Interviewer: The target is a tetratricopeptide repeat protein from Streptomycetaceae, possibly just one domain of it: MLGPNHPATLNSRSGLARWRGEAGDAAGAATAFAELLPDMVRVLGPDHPRTLTTRHRLAVWQGEAGEAAGAAGALTGLLPDMVRVLGPGHPDTLTARRDLAYWRQRSDGDA

The starting design is a 71-residue minibinder: SDEELEFAERVLREIVGALPNGAARARFRRRDLRYRRENADKGEDPEVGTNLTQVEIALRLIDEQDARDRQ

Backbone model:
Amino acid sequence: MLGPNHPATLNSRSGLARWRGEAGDAAGAATAFAELLPDMVRVLGPDHPRTLTTRHRLAVWQGEAGEAAGAAGALTGLLPDMVRVLGPGHPDTLTARRDLAYWRQRSDGDA
Amino acid sequence: SDEELEFAERVLREIVGALPNGAARARFRRRDLRYRRENADKGEDPEVGTNLTQVEIALRLIDEQDARDRQ
Repeated sequence: MLGPNHPATLNSRSGLARWRGEAGDAAGAATAFAELLPDMVRVLGPDHPRTLTTRHRLAVWQGEAGEAAGAAGALTGLLPDMVRVLGPGHPDTLTARRDLAYWRQRSDGDA
Repeated sequence: SDEELEFAERVLREIVGALPNGAARARFRRRDLRYRRENADKGEDPEVGTNLTQVEIALRLIDEQDARDRQ
């Protein structure tokens, strides 16, 4: 059971977390995805495609909140799982690979 | 469900209400319209369907705020 009787579904919470980030609250989005992820793991399992997508979104919003090295580290750990589960050519795997390159550059460039 | 929709509307009111000005709301509206246009035929995907519902709520809330600002 979700962290007891949350009023919104996993999909709804995911969408709302994204809206927070797109409205300019990257830290709030990262917090919301971090709270969502354990529930995704419990309900869907750690290897479910939507769980992997949630890890991906969390990493991106952490980077947008100013944690580029943390985002790059999270994506480095995520990418092998996405390759194994979705395949190396899957659109979501390709996006995660592109995001990893982006956050690595931001981490190294020290903007 | 009605509970889920009420929760989503409450959160989206907070998000839209925190946008700093009409230009920010216009930018957000353009993003919502783009998503709707690009995903209009994908509503059978549960995640996309949920996102499309939230887009409609957000667009309504933006229009309401813009109308209040014109008074």

Where does it sit?

Designer: Against a mostly helical patch around the target's Ser12, Leu16, Trp19 and Arg20. Every structure and outcome here is a computed estimate, and none is a measurement. Each round mutates the incumbent, the best binder so far.

Interviewer: The binder's Ala8, in helix 1, rests against the target's Leu16. Is Ala8Pro predicted to bind more strongly?

Designer: No, it appears comparable, so the starting design stays. Proline only grazes the target's Ser12 and Leu16. It can strain a helix, but its compactness may suit this spot.

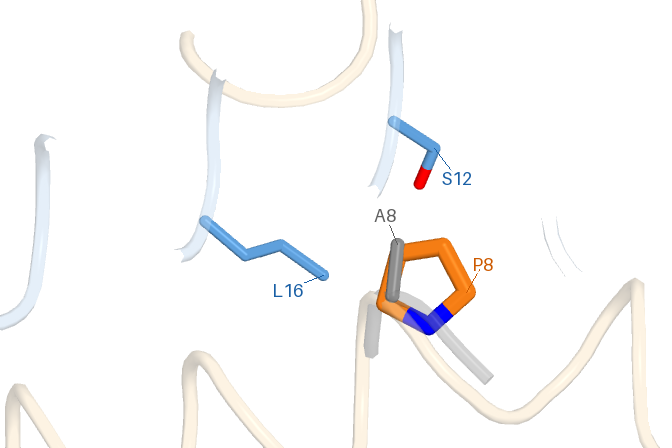
Ala8Pro beside target Ser12 and Leu16, with the old side chain gray, the new one orange and target residues blue. Each close-up shows one of several predicted models, with close polar atoms joined by dashes; the text counts only contacts that most of the models share.

Interviewer: Arg31, in helix 2, hydrogen-bonds to the backbone of the target's Glu22. Does Arg31Lys hold on as well?

Designer: No, it is predicted to hold on far less well, with no reliable placement on the target. Lysine keeps the charge but offers fewer hydrogen-bond donors, which may matter in this design.

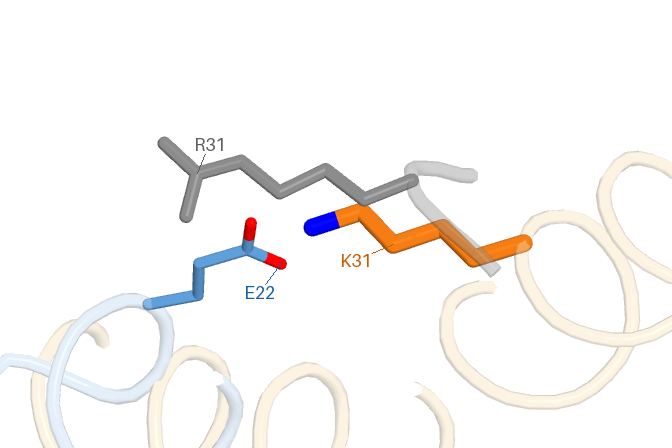
Arg31Lys overlaid on the earlier pose, beside target Glu22.

Interviewer: Thr50, in helix 3, lies against the target's Asn11 and Ser12. Does Thr50Ser help, hurt or do neither?

Designer: It hurts badly in the prediction, and the binder's position becomes uncertain. Serine lacks threonine's methyl group, which probably supplies useful packing.

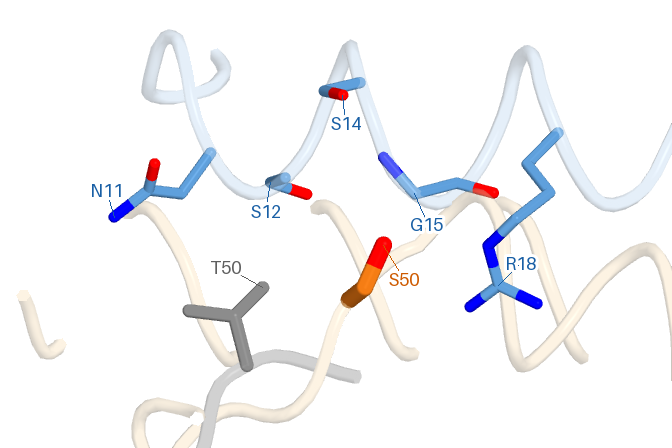
Thr50Ser overlaid on the earlier pose, near target Asn11, Ser12 and Gly15.

Interviewer: Val11, in helix 1, touches the target's Leu16. Does Val11Thr reduce binding?

Designer: No, predicted binding rises sharply, and this becomes the incumbent. Threonine, similar in shape but more polar, keeps that contact. The binder's Tyr35 now meets the target's Arg18 and Trp19, and its Gln54 hydrogen-bonds to the Leu16 backbone, though its Asn51 loses a bond to Arg18. The gain may come from the interface resettling.

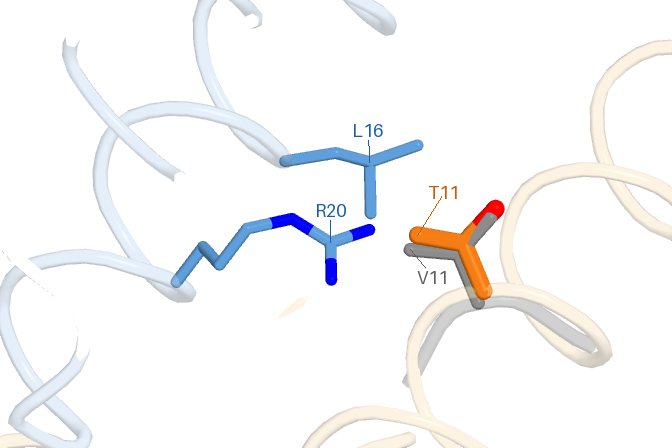
Val11Thr beside target Leu16 and Arg20.

Interviewer: Take that Tyr35, in helix 2, against Arg18 and Trp19. A colleague thinks Tyr35Phe binds more poorly. Is that so?

Designer: Yes, it is predicted to be much weaker. Phenylalanine keeps the target's Arg18 but loses Trp19, and helix 1 sheds some contacts. The hydroxyl may help position the ring.

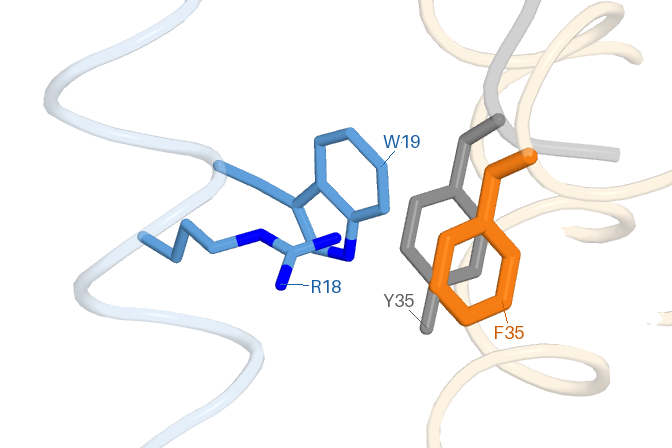
Tyr35Phe beside target Arg18 and Trp19.

Interviewer: Leu59, in helix 3, has no lasting contact with the target. Is Leu59Met predicted to bind more strongly?

Designer: No, far more weakly. Methionine makes no steady contact either, yet the binder's Tyr35 leaves the target's Trp19, and its Gln54 loses the bond to Leu16. Perhaps leucine supports the binder's own packing.

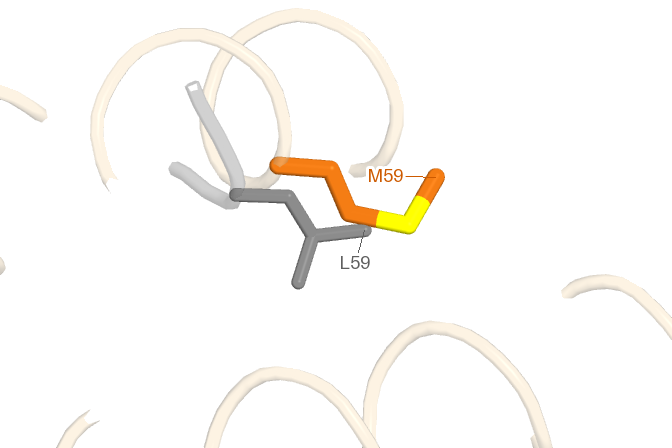
Leu59Met, with no target residue close enough to draw.

Interviewer: Ile15, in helix 1, leans on the target's Arg20. Does Ile15Glu keep its grip?

Designer: No, the predicted grip is far poorer, with no dependable binding arrangement. Glutamate could in principle pair with arginine, but this spot seems to need a fitted nonpolar side chain.

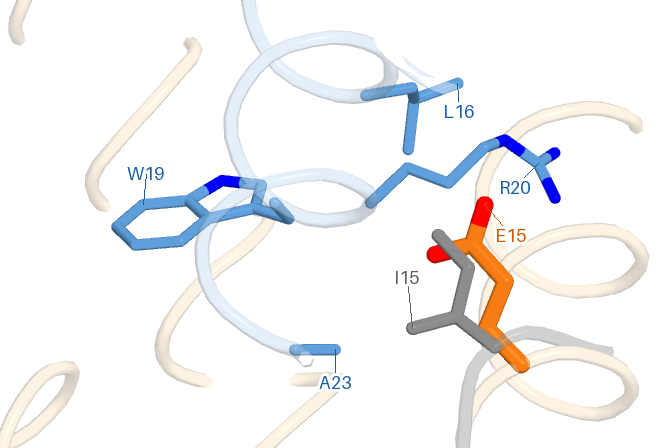
Ile15Glu overlaid on the earlier pose, near target Leu16, Trp19, Arg20 and Ala23.

Interviewer: Back to Ala8, against the target's Leu16. How do you rate Ala8Arg?

Designer: It is predicted to hurt. Arginine contacts the target's Ser12 instead. Despite new hydrogen bonds elsewhere, the binder's Leu12 comes away from Trp19 and its Tyr35 from Arg18. The long side chain probably fits poorly.

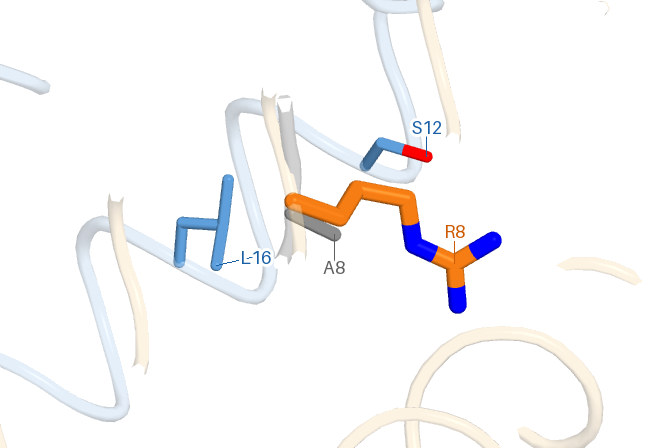
Ala8Arg beside target Ser12 and Leu16.

Interviewer: Val55, in helix 3, sits against the target's Trp19. Does Val55Met reduce binding?

Designer: Yes, heavily, by the prediction. Methionine still touches Trp19, and the binder's Ile15 joins it, but Tyr35 loses that contact. The longer chain may disturb the packing around the ring.

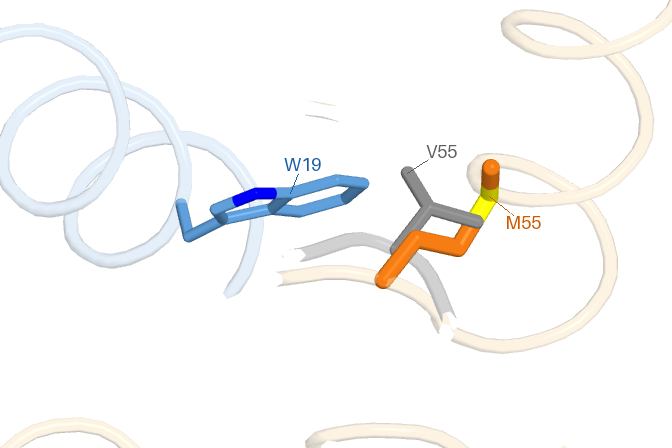
Val55Met beside target Trp19.

Interviewer: Leu19, in a binder loop, touches the target's Ala23. My colleague expects Leu19Phe to bind more poorly. Do you agree?

Designer: Yes, the prediction is much poorer. Phenylalanine still reaches Ala23, but the binder's Ala8 and Thr50 lose the target's Leu16 and Asn11, respectively. The larger ring may shift the whole binder.

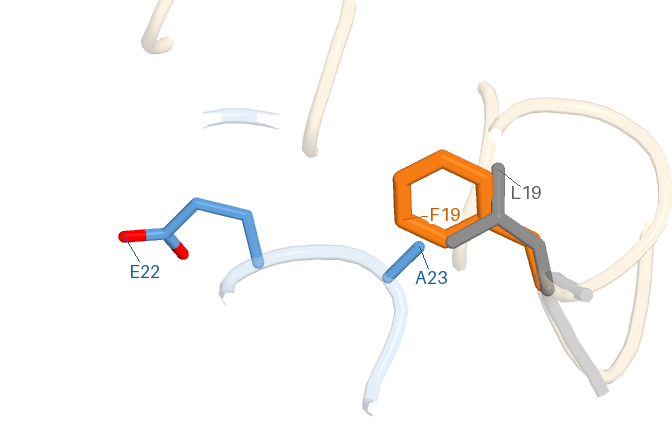
Leu19Phe beside target Glu22 and Ala23, with the old binder overlaid on the new pose.

Interviewer: Ile15 again, on the target's Arg20. Is Ile15Tyr predicted to bind more strongly?

Designer: No, far more weakly, and it cannot be placed with confidence. With glutamate also faring badly, isoleucine's size and nonpolar character both seem to count.

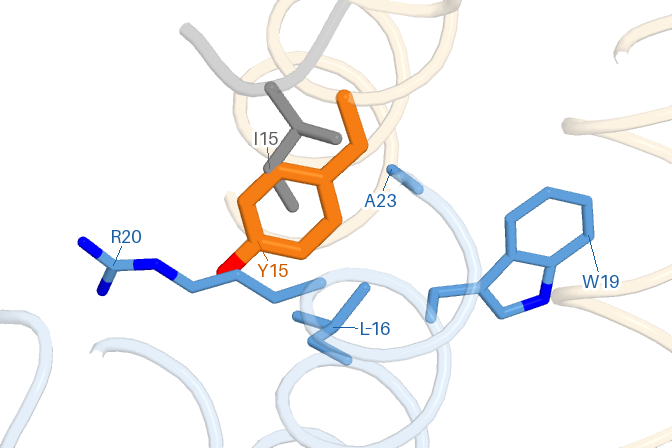
Ile15Tyr near target Leu16, Trp19, Arg20 and Ala23.

Interviewer: And with Ala8Tyr replacing the small contact on the target's Leu16, does the binder hold on as well?

Designer: No, it is expected to hold on far less well. Tyrosine touches the target's Ser12 and Leu16, but the neighboring binder residue Phe7 loses the target's Pro7 and Ala8. Since proline was tolerated and arginine was not, bulk is the likely problem.

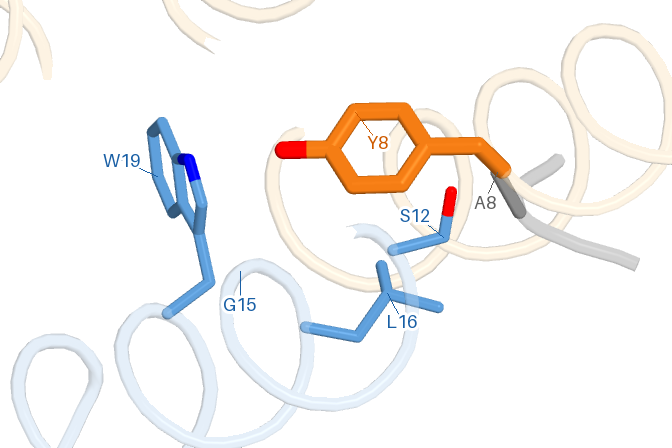
Ala8Tyr near target Ser12, Gly15, Leu16 and Trp19.

Interviewer: Thr50 rests on the target's Asn11 and Ser12. What is your rating for Thr50Gln?

Designer: Predicted binding suffers greatly. Glutamine touches the same residues, so the contacts don't explain it. Given the serine result, threonine's short, branched shape may be what fits.

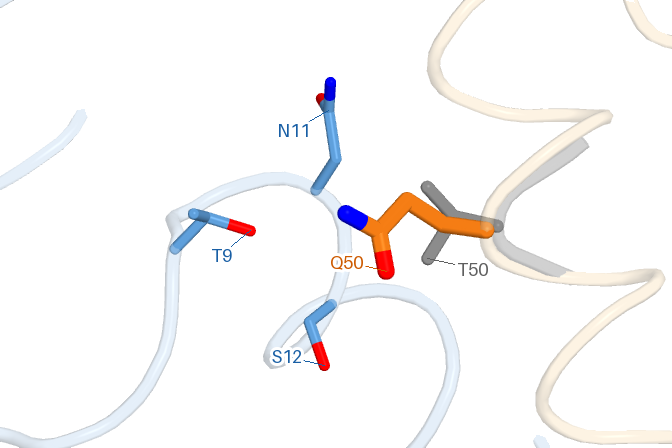
Thr50Gln near target Thr9, Asn11 and Ser12.

Interviewer: Arg27, in helix 2, doesn't consistently touch the target. Does Arg27Lys reduce binding?

Designer: Yes, the computed drop is large. Lysine also stays clear, while the binder's distant Glu4 and Phe7 lose the target's Thr9 and Pro7. No local contact accounts for this.

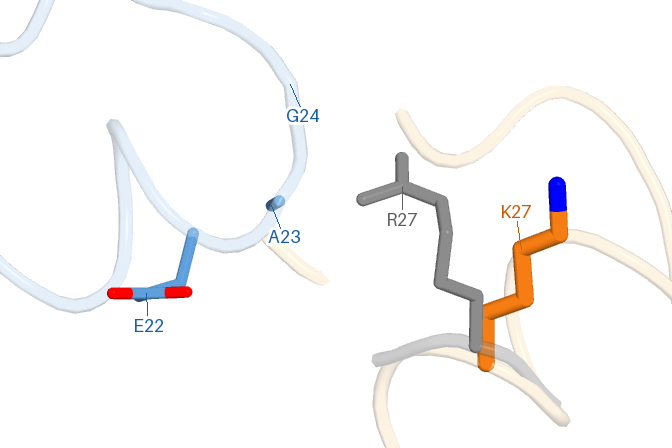
Arg27Lys near target Glu22, Ala23 and Gly24.

Interviewer: Asp32, in helix 2, only brushes the target's Trp19. Is my colleague justified in thinking Asp32Leu binds more poorly?

Designer: No, it is predicted to bind more strongly and becomes the incumbent, keeping Thr11. Leucine settles against Trp19, and a nonpolar side chain probably suits that ring better than a carboxylate. The same Glu4 and Phe7 contacts disappear as in the previous round, so they seem dispensable.

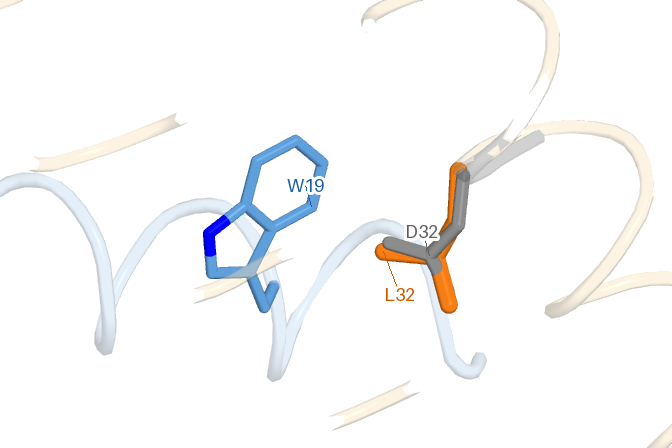
Asp32Leu beside target Trp19.

Interviewer: Thr11 touches the target's Leu16. Is the reversal, Thr11Val, predicted to bind more strongly?

Designer: No, it appears comparable, so threonine stays. Valine makes the same contact. With Leu32 present, threonine's earlier advantage seems no longer to matter.

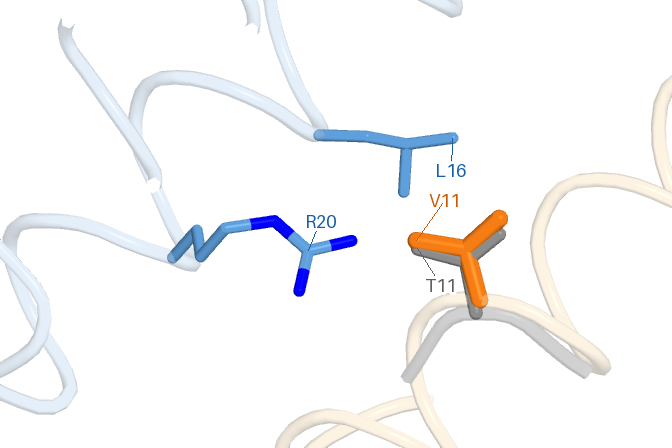
Thr11Val beside target Leu16 and Arg20.

Interviewer: Arg31 now both packs against the target's Glu22 and bonds to its backbone. Does Arg31Lys hold on as well in this incumbent?

Designer: Yes, about as well in the prediction, so arginine stays. Lysine keeps both contacts and adds a salt bridge to Glu22. The improved interface may absorb a change that the starting design could not.

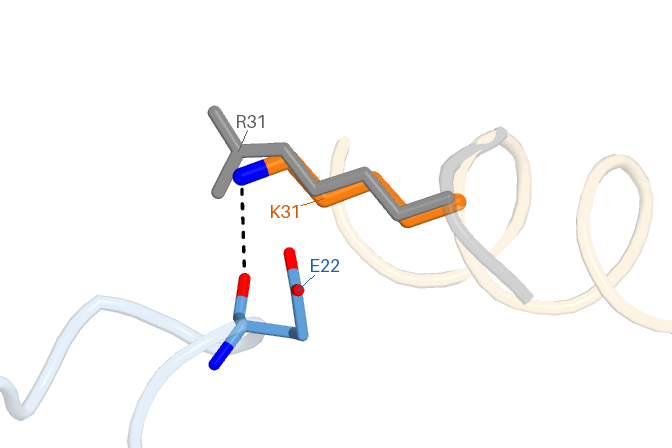
Arg31Lys beside target Glu22.

Interviewer: Which design comes out best overall?

Designer: The one carrying Val11Thr and Asp32Leu. It has a confidently modelled interface and is predicted to bind far better than the start: SDEELEFAERTLREIVGALPNGAARARFRRRLLRYRRENADKGEDPEVGTNLTQVEIALRLIDEQDARDRQ

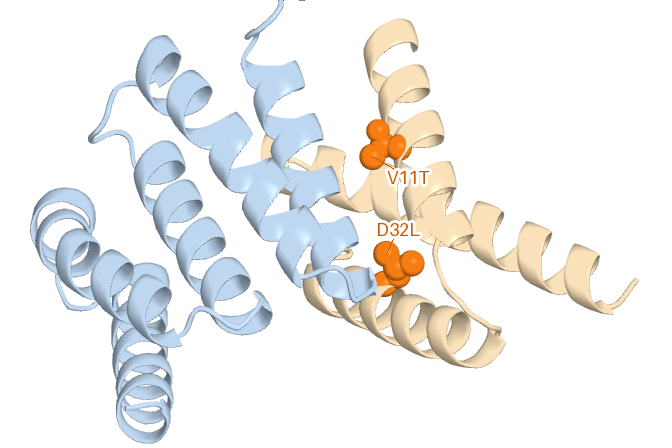
The final complex, with the target pale blue, the binder pale orange and the side chains changed from the start as orange spheres.

Interviewer: What does this target want from a binder?

Designer: The predictions favor close, largely nonpolar packing around the target's Trp19, from the binder's Leu12, Phe28, Leu32, Tyr35 and Val55. The target's Leu16 is covered by Phe7, Leu12, a small residue at 8, and threonine or valine at 11. The binder's Gln54 hydrogen-bonds to the target's Ser12, Leu16 and Trp19, while its Glu14 and Glu47 pair with Arg20 and Arg57, though none of these was mutated.

The predictions also favor keeping the binder's Ile15, Leu19 and Thr50, and the hydroxyl of Tyr35. At 31, arginine is the safer choice, with lysine tolerated in the improved design. They disfavor bulk at 8, 15, 19 and 55, and charge at 15 or 32. Even conservative swaps at Arg27 and Leu59, which make no steady target contact, carry a large predicted cost.